Designing a minibinder against a DUF3284 protein

The target is a DUF3284 domain-containing protein from Lactobacillaceae, possibly a single domain of it. Its site combines a helical stretch of hydrophobic and basic side chains with neighbouring strands and loops. All structures and binding outcomes here come from computation, and none has been measured.

Target sequence: MKLILKIAVPADYFFRRIIESSLYDIEQQTGKKLNPNQLNGYTFKRKNSNGVVSRMTITAYQPNKKYAYHMHTGRNDYDVVYNIESLENETMNLTYEETIKGSSAKVNANNHVSGFLVGWFRKRRFKKMKRQMESDYNRQETSKN

Starting binder, 86 residues: MKLTPEQRRLFARLLAEELGDPNAYEEFVAAVWEASGEPPEEQARRLDTFTPEQAAGIIAALRRELDRPGVDSPNLRALLELFENN

Here is the predicted structure of the unmutated complex.
Amino acid sequence: MKLILKIAVPADYFFRRIIESSLYDIEQQTGKKLNPNQLNGYTFKRKNSNGVVSRMTITAYQPNKKYAYHMHTGRNDYDVVYNIESLENETMNLTYEETIKGSSAKVNANNHVSGFLVGWFRKRRFKKMKRQMESDYNRQETSKN
Amino acid sequence: MKLTPEQRRLFARLLAEELGDPNAYEEFVAAVWEASGEPPEEQARRLDTFTPEQAAGIIAALRRELDRPGVDSPNLRALLELFENN
């Protein structure tokens, strides 16, 4: 699955927000406060609010350009890639790519509604993230005055 | 599957909160029927009713969303339970 969004924030702002979120998650799950340069190749176990245990590995870290990870949940393997392209006027393009293998991928292949809705949820969640990030950035820039 | 009016209101509220969009429920229903190959006019008549295939597809999509890293959502869990227990 591939999504392309234009986001009205600088690429370094978006990347910092994504990395801060990842570092926070790692600290909550492991107790370790990593520096961003320790992320590439880092592997840790996580447990979501549903009790689902997963193993996550950071597979690429390129400041302001690329962030990628692999996650294994016992049922599925996820490969996620964020590619970031800086544009003019404090904007950027996000290219989000996700590959899923396992029982959920087989269910999507056999159920057309499931496959369509996964893309629909992703798109809506990313649109919400875009709105929140743009709003947060604008507030932050206003408060600097 | 048929939602009671109470279940439909709960679904609409949880989805609107989750996606930050007050129209999320109607758009979700439209997406479900579009994926099934139904015309838009059919979806207007069936805001509270889903076929077994649609219900199974909704359950599978919600499970996949809840599996994602960084998705800690009581609202999506409540929606999944609504479909699994109906």
């Amino acid at each position: 699955m591939k999504l392309i969004l234009k986001i009205a924030v600088p690429a370094d702002y978006f990347f910092r927000r994504i990395i801060e979120s990842s570092l926070y998650d790692i600290e909550q799950q492991t107790g370790k406060k990593l520096n961003p340069n320790q992320l590439n190749g880092y592997t840790f176990k996580r447990k979501n609010s549903n009790g689902v245990v997963s193993r996550m590995t950071i597979t690429a870290y390129q400041p302001n350009k690329k962030y990628a990870y692999h996650m294994h949940t016992g049922r599925n393997d996820y490969d996620v890639v964020y590619n970031i392209e800086s544009l003019e006027n404090e904007t950027m393009n996000l290219t989000y790519e996700e590959t899923i293998k396992g029982s959920s991928a087989k269910v999507n292949a056999n159920n057309h509604v499931s496959g369509f809705l996964v893309g629909w949820f992703r798109k809506r969640r990313f649109k919400k993230m875009k709105r929140q990030m743009e709003s947060d950035y604008n507030r932050q820039e206003t408060s600097k005055n | 599957m048929k939602l009671t009016p109470e279940q439909r209101r709960l679904f609409a509220r949880l989805l609107a909160e989750e996606l930050g969009d007050p129209n999320a429920y109607e758009e979700f229903v439209a997406a479900v029927w579009e994926a099934s190959g139904e015309p838009p006019e059919e979806q207007a008549r069936r805001l509270d009713t889903f076929t077994p295939e649609q219900a199974a597809g909704i359950i599978a999509a919600l499970r996949r969303e809840l599996d994602r890293p960084g998705v800690d959502s009581p609202n999506l869990r409540a929606l999944l339970e609504l479909f699994e227990n109906n």

At the start, the binder's helices 1 and 2 lie against the target's helical stretch around L117, W120 and F121, while its helix 3 also reaches the strands around the target's Y78 and E98. Substitutions are always in the binder. Each mutant is built from and compared with the reference, the best design so far, which is initially the starting binder.

Problem. Is the E18Q, A61L mutant predicted to improve on the reference?

Solution. Yes, it is a predicted improvement. In helix 3, A61 touches only the target's L117, whereas leucine also reaches V118 and F121, plausibly filling out a hydrophobic contact. In helix 1, Q18 trades a salt bridge with the target's R125 and a backbone hydrogen bond to K128 for a backbone hydrogen bond to R125. Neither substitution can claim the gain alone, and both enter the reference.

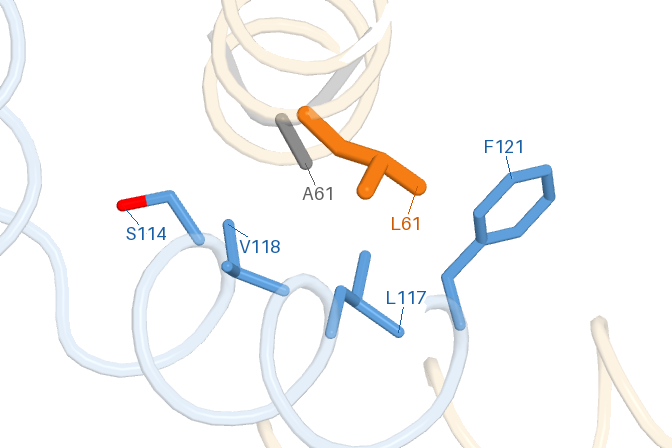
A61L beside the target's S114, L117, V118 and F121, with the old side chain gray, the new one orange and target residues blue. Dashes in these pictures mark polar contacts in a single prediction; the text counts only contacts that most of the models share.

Problem. Tag the predicted binding of the V32A, D67E mutant as better, worse or tied.

Solution. Much worse, with no reliable bound structure predicted. In the reference, V32 in helix 2 packs against the target's L117, and D67 in helix 3 hydrogen-bonds to its Y78. Alanine may leave a hydrophobic gap, or the longer glutamate may fit poorly, but this mutant cannot separate the two. The reference stands.

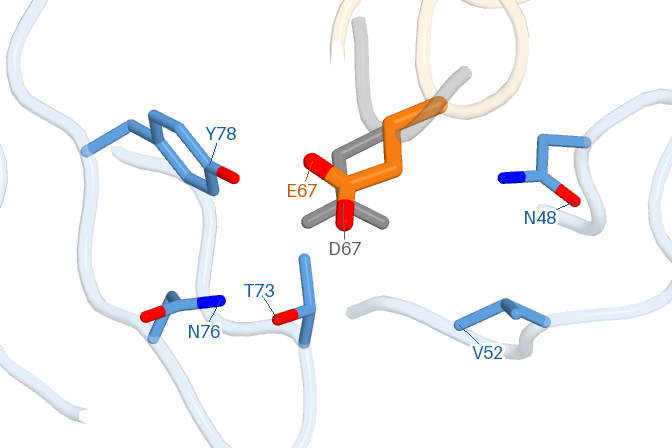
D67E near the target's N48, T73, N76 and Y78, with the mutant laid onto the earlier design's pose.

Problem. After F28M and R64Y, is the binder expected to bind more or less avidly?

Solution. Apparently neither; predicted binding looks unchanged. In helix 2, M28 keeps phenylalanine's contact with the target's W120 but loses L117. In helix 3, Y64 still touches the target's I100 and V118, adds Y78, and turns a salt bridge with E98 into a hydrogen bond. It also removes a positive charge near the target's R122. A loss and a gain may cancel, and neither substitution is kept.

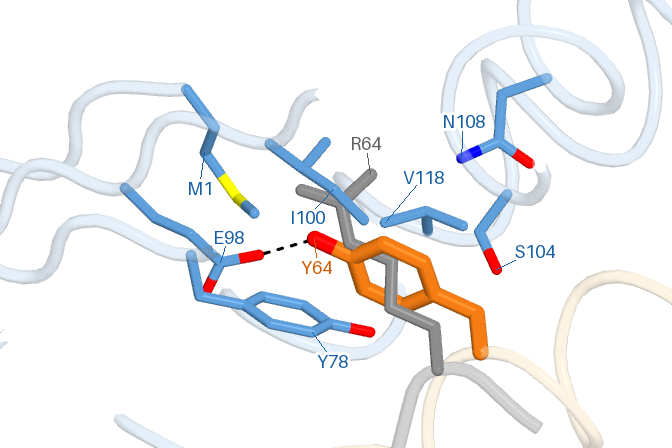
R64Y among the target's Y78, E98, I100 and V118.

Problem. Do L19G and R77K weaken predicted binding?

Solution. Yes, greatly. L19 in helix 1 nestles against the target's W120, F121, R124 and R125, while glycine retains only a backbone hydrogen bond to R131. In helix 4, K77 touches the target's N50 just as arginine does. The lost leucine is thus the likelier cause, especially as glycine can destabilize a helix. Both are discarded.

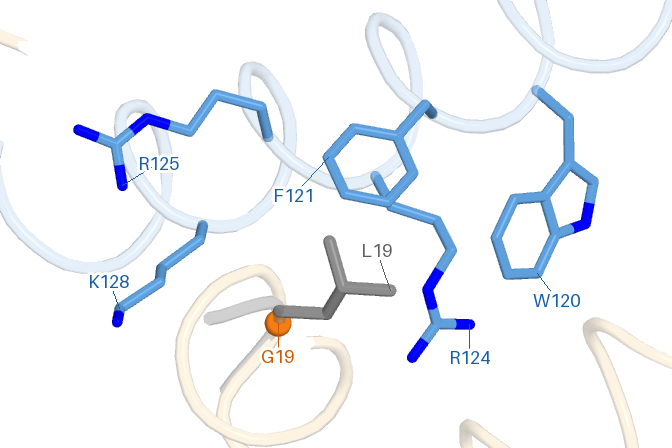
L19G beside the target's W120, F121, R124 and R125.

Problem. Is the binder predicted to be worse than the reference after G57A?

Solution. Yes, it is modelled as binding worse. G57 in helix 3 only grazes the target, and the added methyl group rests against its V113 and S114. Elsewhere, the binder's Q18 and E53 lose backbone hydrogen bonds to the target's R125 and N111, though other polar contacts form. These shifts do not clearly explain the decline. The reference is unchanged.

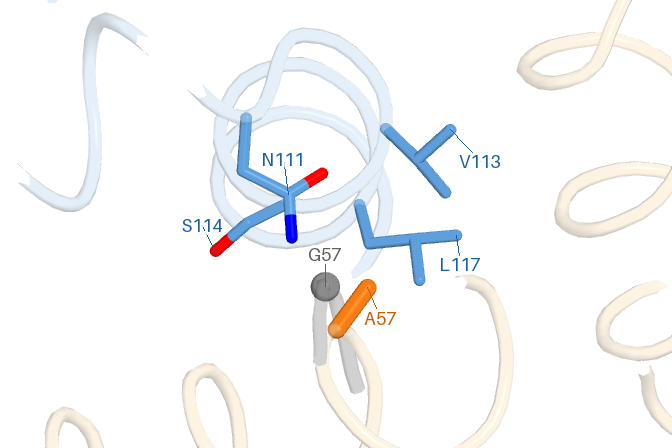
G57A near the target's N111, V113, S114 and L117.

Problem. Is the G57A, R64Y, P69L mutant a predicted improvement over the reference?

Solution. Yes, the prediction favors it. A57 again meets the target's V113 and S114. Y64 lies against the target's Y78, I100, S104 and V118 and hydrogen-bonds to E98, without arginine's repulsion from R122. L69 gives up proline's packing on the target's R46, M56, Y69 and M71 for a backbone hydrogen bond to R46.

Replacing proline may let the end of helix 3 settle differently. Yet G57A loses alone and R64Y has only been part of a tie, so the credit belongs to the combination. All three enter the reference.

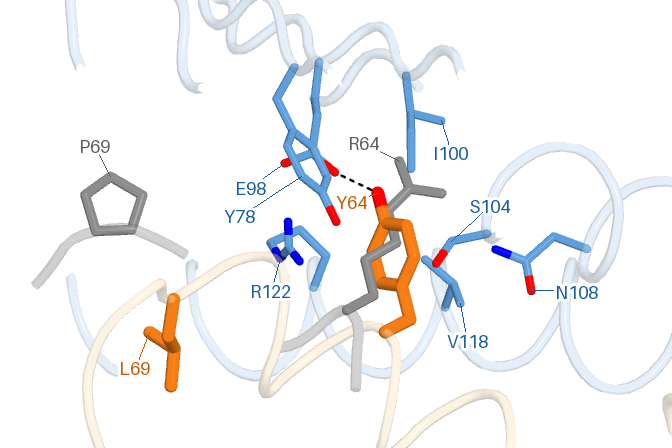
R64Y and P69L with the target's Y78, E98, I100, V118 and R122.

Problem. Tag the F28V, L61A, Y64F mutant for predicted binding: better, worse or tie.

Solution. Worse, by a wide margin. The smaller V28 still touches the target's W120, but A61 loses the target's V118 and F121, keeping only L117. F64 preserves the ring's packing but lacks the hydroxyl that bonds to the target's E98. Thinner hydrophobic cover and the missing bond could both contribute. None is retained.

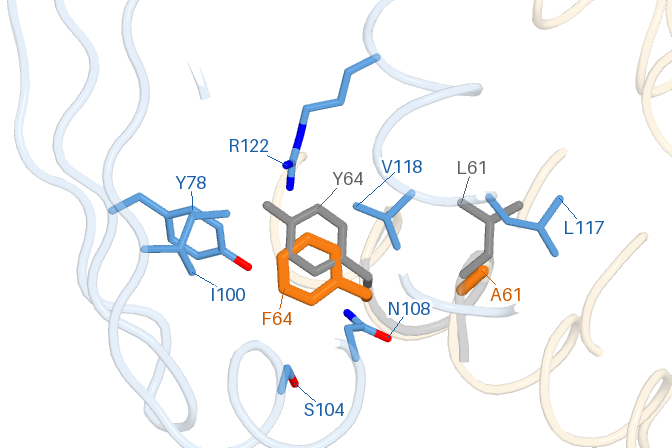
Y64F and L61A near the target's Y78, I100, L117 and V118.

Problem. After Q18E, Y64F and R68Y, does the model bind more or less avidly?

Solution. Far less avidly, by prediction. R68 in helix 3 forms a salt bridge with the target's E98 and hydrogen bonds to its Y69 and Y96. Tyrosine loses these, lying instead by the target's N76, I100 and S104 and bonding to the D77 backbone. F64 also releases the target's E98, and the binder's D67 loses its hydrogen bonds. E18 regains a salt bridge with the target's R125, but this apparently cannot offset the disrupted polar network. The reference stays.

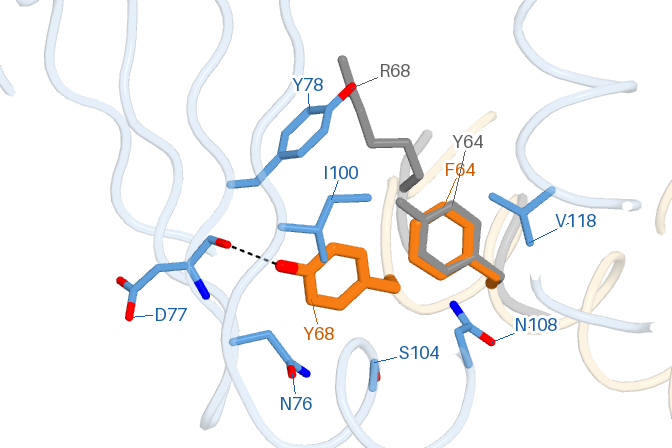
R68Y and Y64F near the target's N76, D77, Y78 and I100, with the old binder laid onto the new pose.

Problem. Does D67E weaken predicted binding?

Solution. No, it looks unaffected. Glutamate keeps aspartate's hydrogen bonds to the target's T73, N76 and Y78 and adds a backbone bond to N48, while the binder's D72 loses hold of the target's S49. Either acid seems to fit. This casts suspicion on V32A in the earlier V32A, D67E mutant, although the reference has since changed. D67 stays.

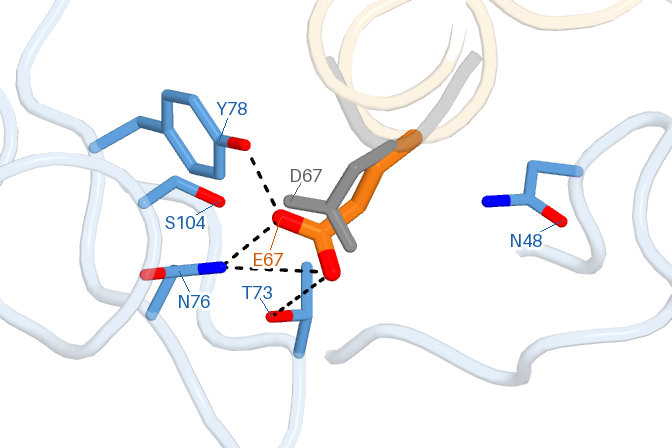
D67E beside the target's N48, T73, N76 and Y78.

Problem. Is the L61A, R68Y mutant expected to be a worse binder than the reference?

Solution. Yes, it is predicted to be far worse. A61 again falls short of the target's V118 and F121, and Y68 again abandons its Y69, Y96 and E98. Each substitution has now appeared in separate large losses, which suggests that both original side chains matter, though neither is removed alone. The reference keeps L61 and R68.

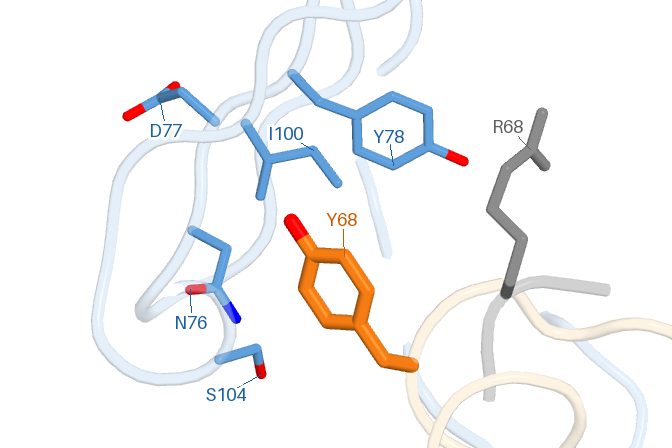
R68Y near the target's N76, Y78, I100 and S104, with the old binder laid onto the new pose.

Problem. Does the A35F, E65Q, D67S mutant improve on the reference in the prediction?

Solution. No, it is a large step backward, and the complex cannot be modelled with confidence. In the reference, A35 in helix 2 sits against the target's V113 and F116, where phenylalanine may be too bulky. In helix 3, E65 touches the target's F121 and pairs with R122, and D67 bonds to its T73, N76 and Y78. Both lose their charge, but the cause remains unresolved. All are dropped.

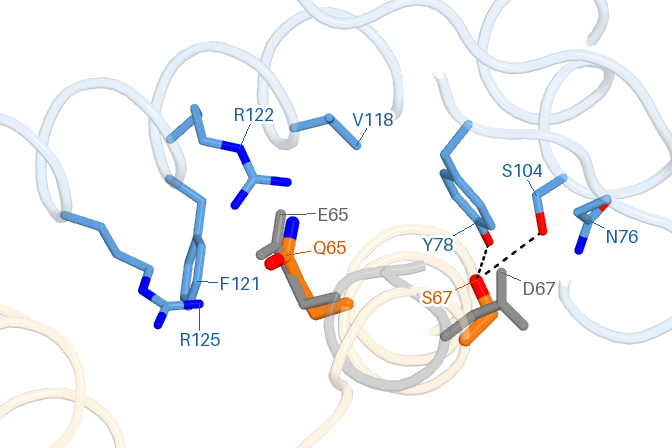
D67S and E65Q near the target's N76, Y78, F121 and R122.

Problem. Tag the expected binding of the A24L, E27A, F28N mutant: better, worse or tie.

Solution. Much worse, again without a dependable bound structure. All three lie in helix 2, where the reference's A24 brushes the target's W120, F28 packs against it, and E27 pairs with the target's R124. Alanine cannot form that salt bridge, asparagine is a poor partner for a hydrophobic surface, and leucine might crowd it. Any could be responsible, and none is kept.

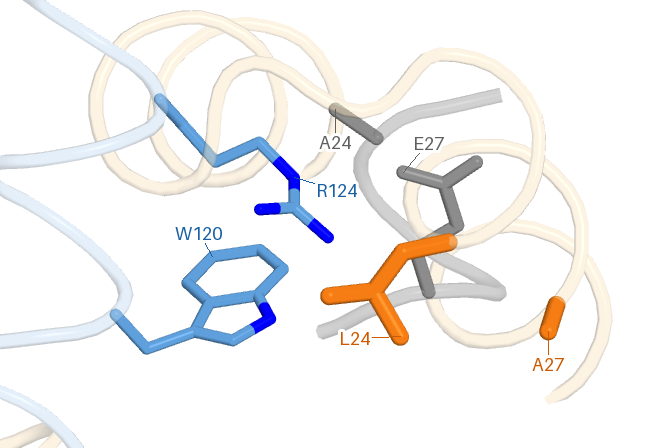
E27A and A24L beside the target's W120 and R124, with the mutant laid onto the earlier design's pose.

Problem. After L66Y, is binding predicted to be more or less avid?

Solution. Less avid, it seems. L66 in helix 3 has no consistent contact with the target, while tyrosine gains a hydrogen bond to the target's N50. The contacts do not explain the loss; leucine may simply suit the binder's own fold better. L66 stays.

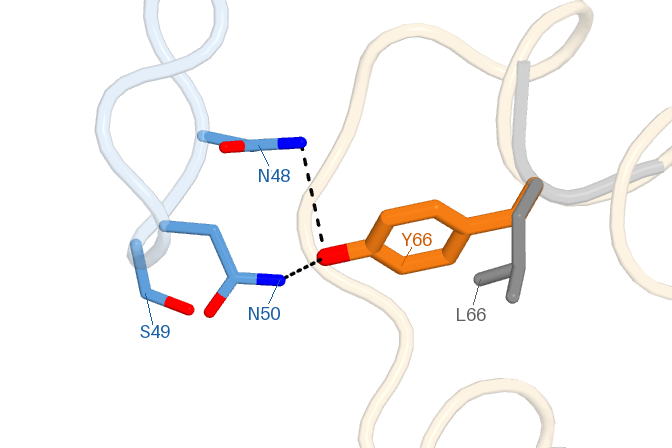
L66Y near the target's N48, S49 and N50.

Problem. Do Q18E and L66Y together weaken predicted binding?

Solution. Yes, severely. Y66 rests against the target's N50. E18 forms a salt bridge with the target's R125 but loses glutamine's contact with F121, and the binder's D67 loses its hydrogen bonds. Because the drop exceeds that of L66Y alone, Q18E appears harmful here despite the opposite charges. The reference holds.

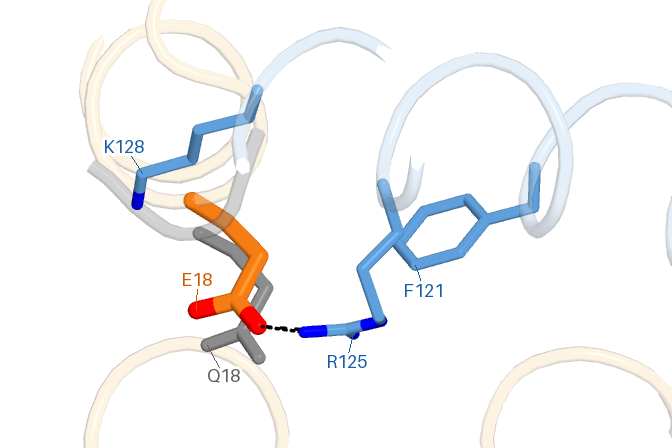
Q18E beside the target's F121, R125 and K128.

Problem. Is the binder expected to be worse than the reference after E65M?

Solution. No, it is predicted to bind better. Methionine gives up the salt bridge with the target's R122 but keeps packing against F121. A flexible nonpolar side chain probably suits that ring better than a carboxylate, which is costly to shield from water. Among other shifts, the binder's F28 regains the target's L117 while L61 loses it, and Q18 hydrogen-bonds to the target's R125. E65M enters the reference.

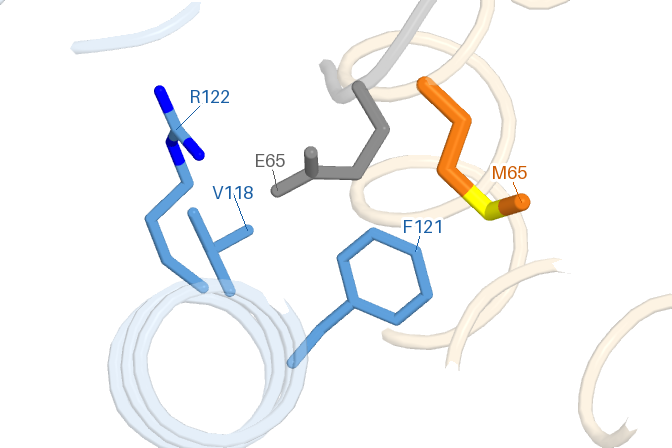
E65M beside the target's V118, F121 and R122.

Problem. Is the Y64A, R68F mutant a predicted improvement over the reference?

Solution. No, predicted binding falls sharply. Y64 hydrogen-bonds to the target's E98 and R122 and covers I100 and V118, whereas alanine only skims V118. F68 packs against the target's Y78, E98 and I100 but cannot reproduce arginine's salt bridge or hydrogen bonds. The target's E98 thus loses its polar partners, a likely cost. Both substitutions are discarded.

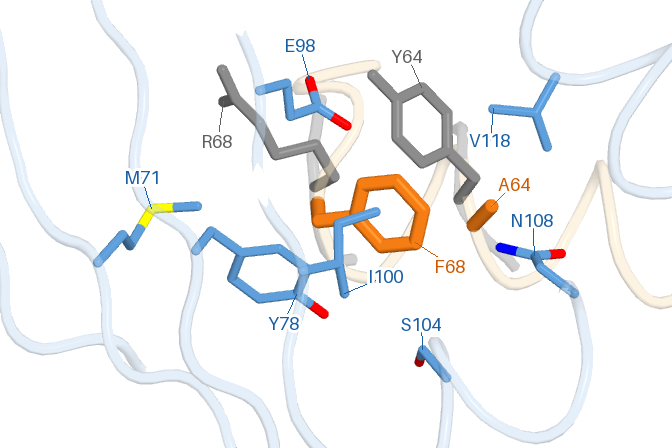
R68F and Y64A among the target's Y78, E98, I100 and V118.

The best design overall carries E18Q, G57A, A61L, R64Y, E65M and P69L. It is predicted to bind far better than the starting binder, with a confidently modelled interface.

Final sequence: MKLTPEQRRLFARLLAEQLGDPNAYEEFVAAVWEASGEPPEEQARRLDTFTPEQAAAIIALLRYMLDRLGVDSPNLRALLELFENN

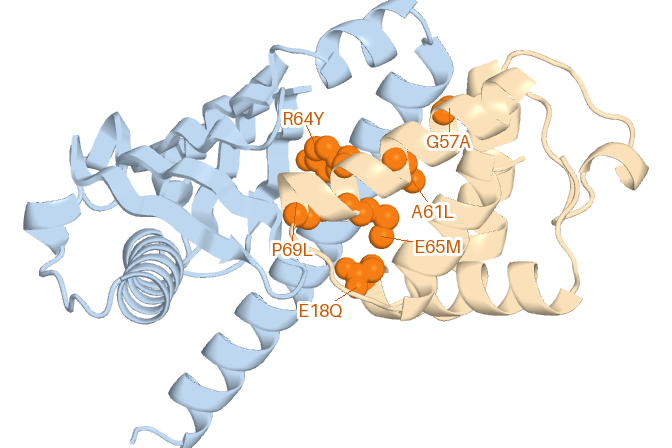
The final complex, with the target pale blue, the binder pale orange and side chains that differ from the start as orange spheres.

The predictions favor hydrophobic cover over the target's L117, V118, W120 and F121, supplied by the binder's L19, F28, V32, L61 and M65, with L15 and L69 joining in at F121. Toward the strands, they favor side chains that both pack and hydrogen-bond: the binder's Y64 and R68 share the target's E98, and either acid serves at binder position 67. The binder's E27 pairs with the target's R124, and its small A35 and A57 lie against V113, though A57 is favored only in combination.

The predictions discourage shrinking the hydrophobic side chains, placing an aromatic ring at binder position 68, or putting tyrosine at 66, although only the last is tested alone. Nor do they reward an acid opposite every target arginine: neutral glutamine at binder position 18 and methionine at 65 are preferred to glutamates that form salt bridges.